Student: How does a binder cover a patch of greasy side chains while accommodating the charged and polar groups around it? The target here is a DUF3303 domain-containing protein, and the design is a 94-residue minibinder.

Target: MLHMVMLNHTSDNCPGVSIPIRDRVLTMFNTLEEVLSKHSCSLVGSWINKSSHVSFFLVEGPDAHAVDSLIVDFGLAVWNHAVIYPVMEFEQAVTGLPTG

Starting binder: GFVFNDEVLSLLARLKRVAIENGMNPAIASSMFQFIEAYGEDNVEFAGEILVKVLFKGLLTEDQKKEILEKFKNAETTDDLIDILRYILSLVQN

In silico complex, binder last:
Amino acid sequence: MLHMVMLNHTSDNCPGVSIPIRDRVLTMFNTLEEVLSKHSCSLVGSWINKSSHVSFFLVEGPDAHAVDSLIVDFGLAVWNHAVIYPVMEFEQAVTGLPTG
Amino acid sequence: GFVFNDEVLSLLARLKRVAIENGMNPAIASSMFQFIEAYGEDNVEFAGEILVKVLFKGLLTEDQKKEILEKFKNAETTDDLIDILRYILSLVQN
């Protein structure tokens, strides 16, 4: 199941300016594939909006609890406000709609 | 300061292709290069740490890692950055 993860951090906690946050990002990147696999998740895509300090990660995972555990295990909740949106492709979302 | 001009971005794209060709998951590689493109212009040493300590750690010797990180620390211009990226590419491209 697809989940869009939105991560929002304050300007003070940005990897662009904070050495401790840079160290957290390096640690996360070095363990990324292992931690994704540990939670039965995979990364599909990612996007960054620099000015808003927001990033988006499209994650395939069994359920939202697995994705939540992934976010906590990466330490992302320490410096981000995180929101998990269960998502589906638009074609899949309209298949169950009434035709009349 | 540093500017991620077309030549820098082209070299980063080539480095991303090398990382993928050496077995890195494409979505994971793209995410890490997005971080370099987003934050590296303002902190070239951070970009260097991602390249050396994460992306290419298995393709570089310990001496090469130390040398490259020192080059990033001493870089002053975009031309210095271009030279370092070309050097990394020469070491990891087969």

Tutor: It has to balance burying nonpolar surface against stripping water from polar groups, here mainly along its second and third helices. All structures and outcomes we discuss are computed, not measured in a lab.

Student: What do the binder swaps A27->R and K53->M do to binding?

Tutor: They weaken predicted binding. In helix 2, the binder's A27 rests against target L43 and V44, whereas arginine keeps only V44. Position 53 grazes target N30 either way. Binder E49 gains a salt bridge to target R22, apparently too little compensation. Neither swap can be blamed alone.

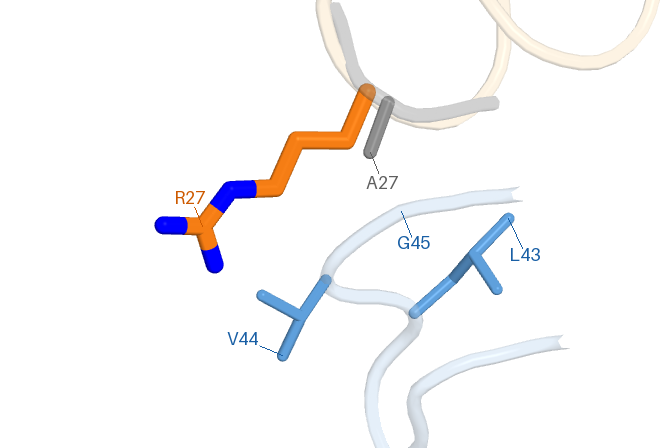
A27->R beside target L43, V44 and G45, with the old side chain gray, the new one orange and target residues blue. Throughout, dashed lines are the polar contacts of just the one model drawn; some don't hold up in repeat predictions, and the text doesn't count them.

Student: Is the A38->L mutant better, worse or the same as the running best?

Tutor: Worse, by prediction, so the starting design stays. In helix 2, alanine touches target I48 and K50. Leucine keeps I48 and the backbone hydrogen bond to K50 but loses the K50 packing, and binder Q34 loses its bond to the backbone of target S46. Leucine may nudge the helix out of place.

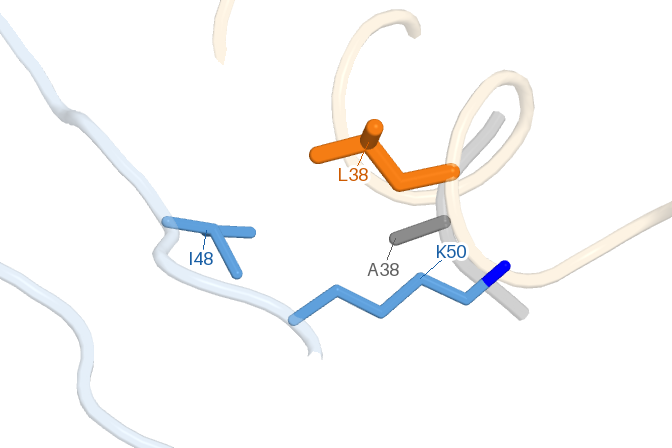
A38->L beside target I48 and K50.

Student: If we make A19->V and A38->V, do we lose affinity?

Tutor: No, predicted affinity rises, and this mutant becomes the running best. V38 keeps alanine's contacts, while binder Q34 gains target W47 and I48, and binder M32 gains target L32. Position 19, in helix 1, has no lasting target contact before or after. Compact valine plausibly fits well at 38, but the credit belongs to the pair.

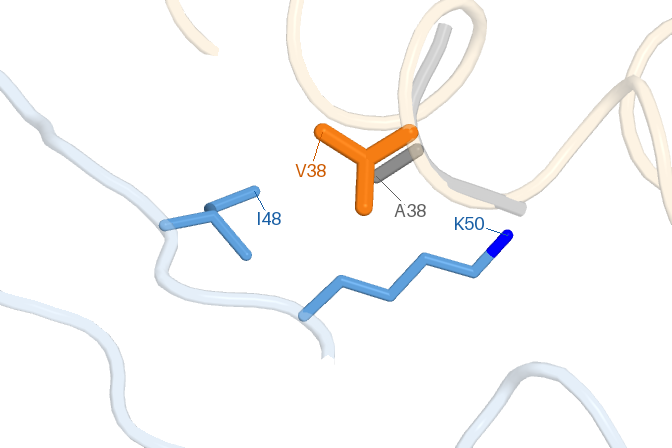
A38->V beside target I48 and K50.

Student: Does S31->A leave binding intact?

Tutor: Yes, essentially untouched in the prediction. This helix 2 serine hydrogen-bonds to target S46, while alanine merely brushes target L43 and S46, so the bond seems dispensable. Ties leave the running best unchanged.

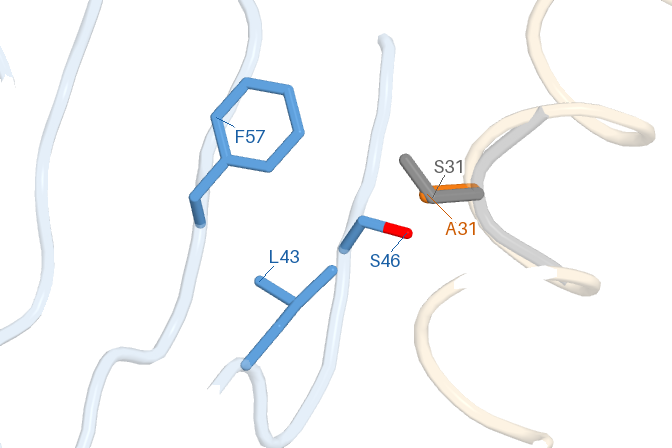
S31->A beside target L43, S46 and F57.

Student: Does F35->N improve affinity?

Tutor: No, computed affinity is steady. From helix 2, phenylalanine lies against target P15, V25, F29 and I48, and asparagine retains only F29. The contacts don't explain why shedding that much nonpolar packing is tolerated.

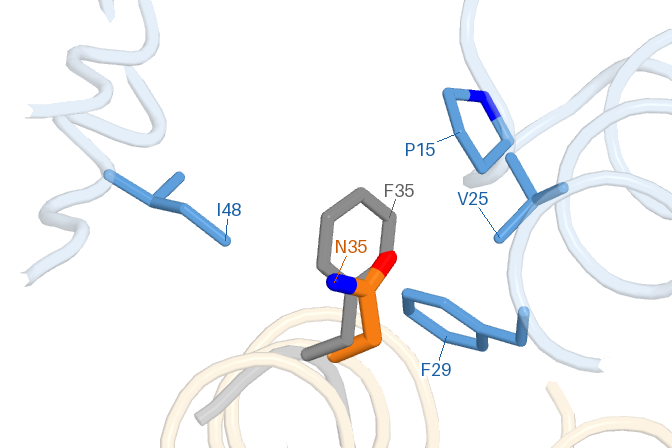
F35->N beside target P15, V25, F29 and I48.

Student: What do I28->M and V38->Q do to binding?

Tutor: They weaken modelled binding. Methionine preserves isoleucine's contacts from helix 2 to target L32 and E33. Glutamine keeps the backbone bond to target K50 but, like leucine, stops packing against it. That parallel suggests trouble at 38, though the swaps aren't separated.

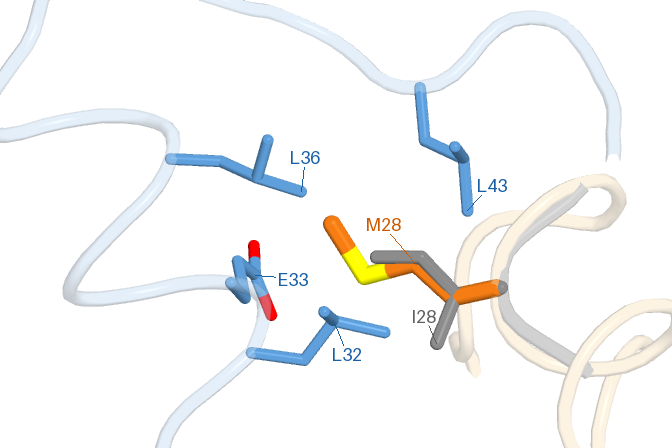
I28->M beside target L32, E33, L36 and L43.

Student: How does the mutant with Y39->A and N43->Q compare with the running best?

Tutor: It is predicted to be far worse. The helix 2 tyrosine covers target loop residues C14 and P15, while alanine makes no stable contact. Binder loop residue 43 switches from target R22 to G16, bonding to its backbone, and binder Q34 and F35 lose some packing. Removing the ring is a likely cause, but glutamine may contribute.

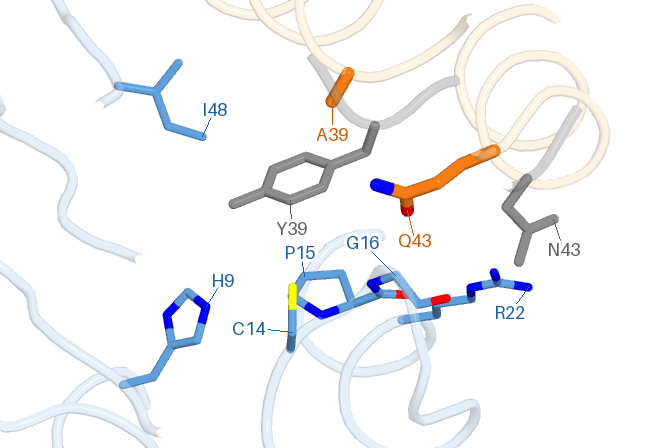
Y39->A and N43->Q beside target C14, P15, G16 and R22.

Student: If we make S31->R, do we lose affinity?

Tutor: Yes, predicted affinity falls sharply. Arginine gives up the hydrogen bond to target S46 and leans on target L43. Since alanine loses that bond harmlessly, the likelier problem is a long, charged side chain in largely nonpolar surroundings.

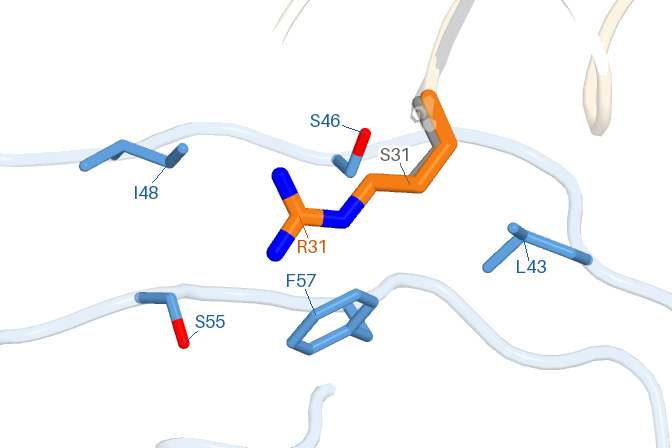
S31->R beside target L43, S46, I48 and F57.

Student: Do M32->R and V38->Y leave binding intact?

Tutor: No, they impair computed binding. In helix 2, methionine touches target F29 and L32. Arginine loses L32, though it bonds to F29's backbone and forms a salt bridge with target E33. Tyrosine still reaches target I48 and K50, but binder Q34 and I50 lose packing. The new polar bonds may not repay the disturbed fit, whichever swap causes it.

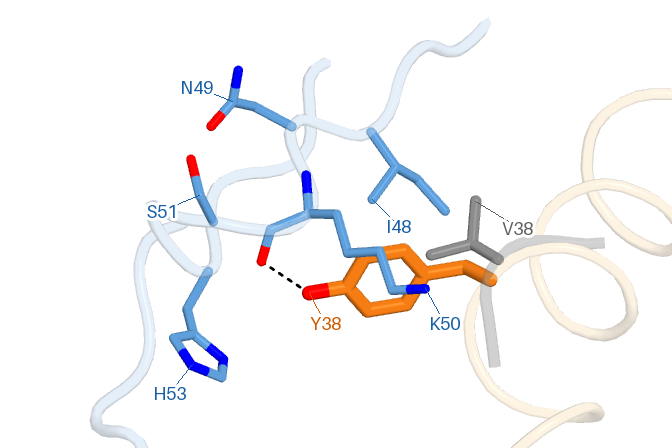
V38->Y beside target I48, N49 and K50.

Student: Would A27->I improve affinity?

Tutor: No, expected affinity holds level. In the running best, alanine touches only target V44. Isoleucine adds target L43, but binder Q34 loses target W47, perhaps an even trade.

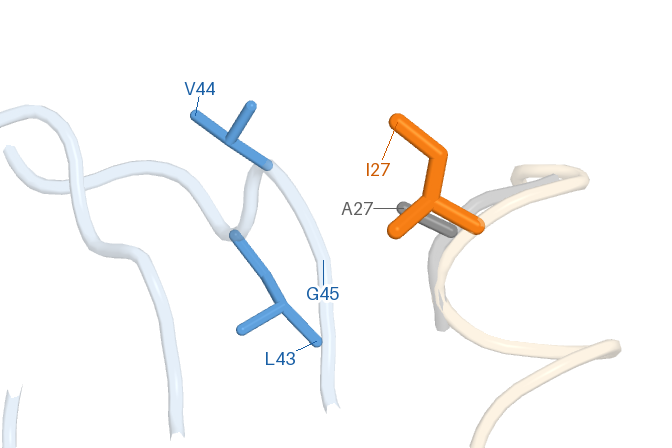
A27->I beside target L43, V44 and G45.

Student: What does N43->S do to binding?

Tutor: It strengthens predicted binding and joins the running best. Asparagine simply rests against target R22, whereas serine hydrogen-bonds to it. Binder D42 also gains target G16, and binder I28 gains target L43. The shorter side chain may place its hydroxyl well while letting the loop settle closer.

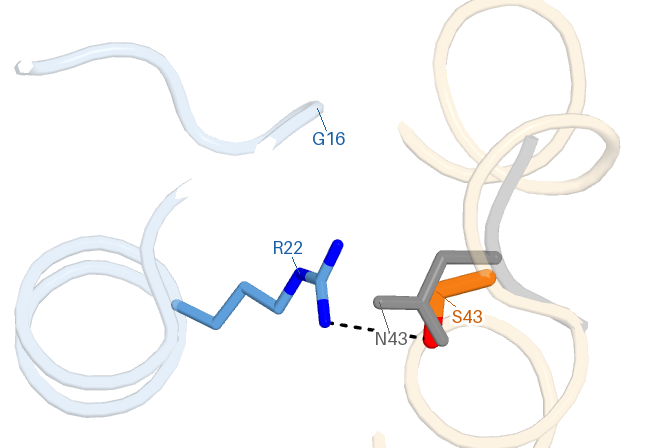
N43->S beside target G16 and R22.

Student: Is F46->D better, worse or the same?

Tutor: Far worse, in the prediction. This helix 3 ring spans target P15, R22, V25 and L26. Aspartate keeps only R22, forming a salt bridge, and sits near the like-charged target D23. Lost nonpolar cover and repulsion probably outweigh the new attraction.

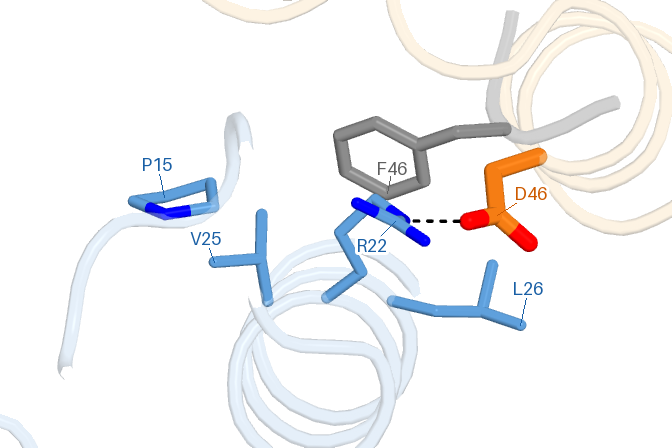
F46->D beside target P15, R22, V25 and L26.

Student: Do we lose affinity with E49->D?

Tutor: No, modelled affinity is kept. Both acids touch target L26 from helix 3, so glutamate's extra length seems unnecessary.

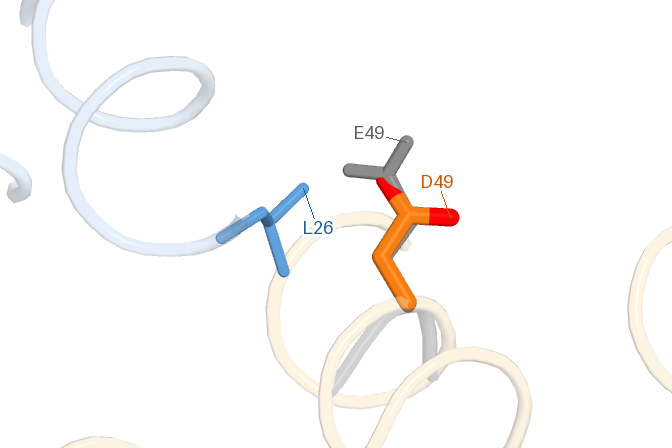
E49->D beside target L26.

Student: Does A27->V leave binding intact?

Tutor: Yes, predicted binding hardly moves. Alanine now touches both target L43 and V44, and valine does the same. As with isoleucine, extra nonpolar bulk brings no clear benefit.

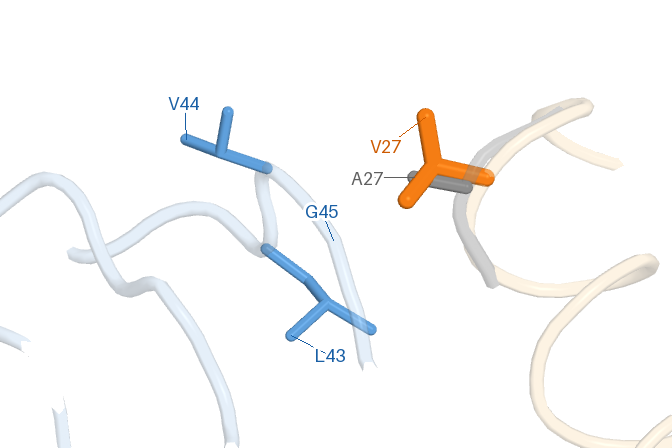
A27->V beside target L43, V44 and G45.

Student: Tell me whether N25->S with I50->N improves affinity.

Tutor: No, computed affinity drops. Binder loop residue 25 loses its faint contact with target E33 and L43. In helix 3, isoleucine sits against target F29, but asparagine meets target L26 instead. Depriving that ring of a greasy partner may be the cost, though neither swap is isolated.

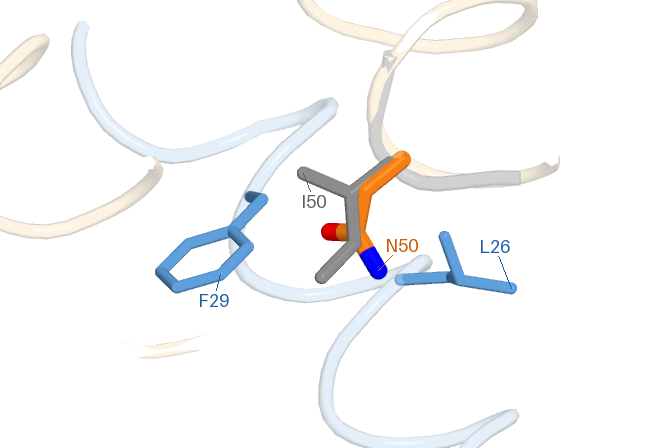
I50->N beside target L26 and F29.

Student: What does S31->F do to binding?

Tutor: Nothing notable, as predicted binding holds steady. Phenylalanine replaces the hydrogen bond with packing against target M28, F29, L32, L43, S46 and F57. Binder I28, F35 and F46 each give up a contact, which may offset the gain. Evidently bulk can fit here, pointing to charge as arginine's problem.

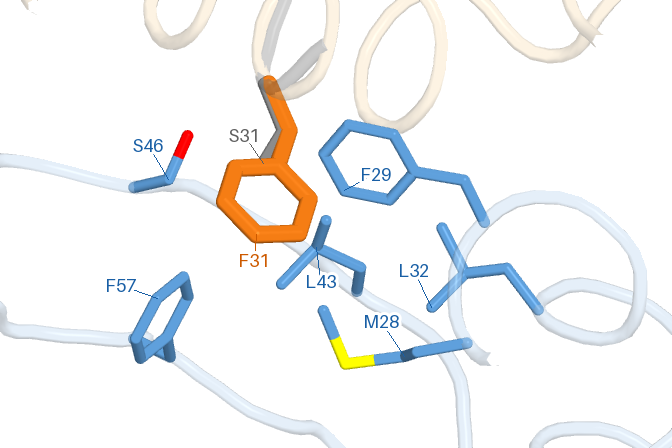
S31->F beside target M28, F29, L32, L43, S46 and F57.

Student: Which design is best overall?

Tutor: The one carrying A19->V, A38->V and N43->S. It is predicted to bind far better than the start, with a confidently modelled interface.

Final binder: GFVFNDEVLSLLARLKRVVIENGMNPAIASSMFQFIEVYGEDSVEFAGEILVKVLFKGLLTEDQKKEILEKFKNAETTDDLIDILRYILSLVQN

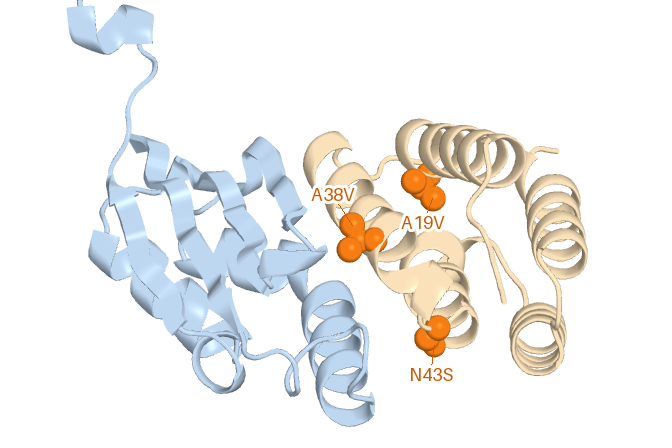
The final complex, with the target pale blue, the binder pale orange and the side chains from A19->V, A38->V and N43->S as orange spheres.

Student: So what does this target want from a binder?

Tutor: The predictions favor an aromatic ring at binder position 46, over target P15, V25 and L26, and a small hydrogen-bonding residue at 43, facing target R22. With less certainty, because those swaps come in pairs, they favor tyrosine at 39 against target C14 and P15, compact valine at 38 beside target I48 and K50, and nonpolar residues at 32 and 50 around target F29.

Other binder positions are more forgiving: 27 accepts alanine, valine or isoleucine, 31 accepts serine, alanine or phenylalanine, 35 tolerates asparagine, and 49 takes either acid. The predictions argue against arginine at 31, aspartate at 46 and leucine at 38, and more tentatively against other large residues at 38 and arginine at 27 or 32. Mutants that gain a salt bridge while giving up nonpolar packing are consistently predicted to bind worse.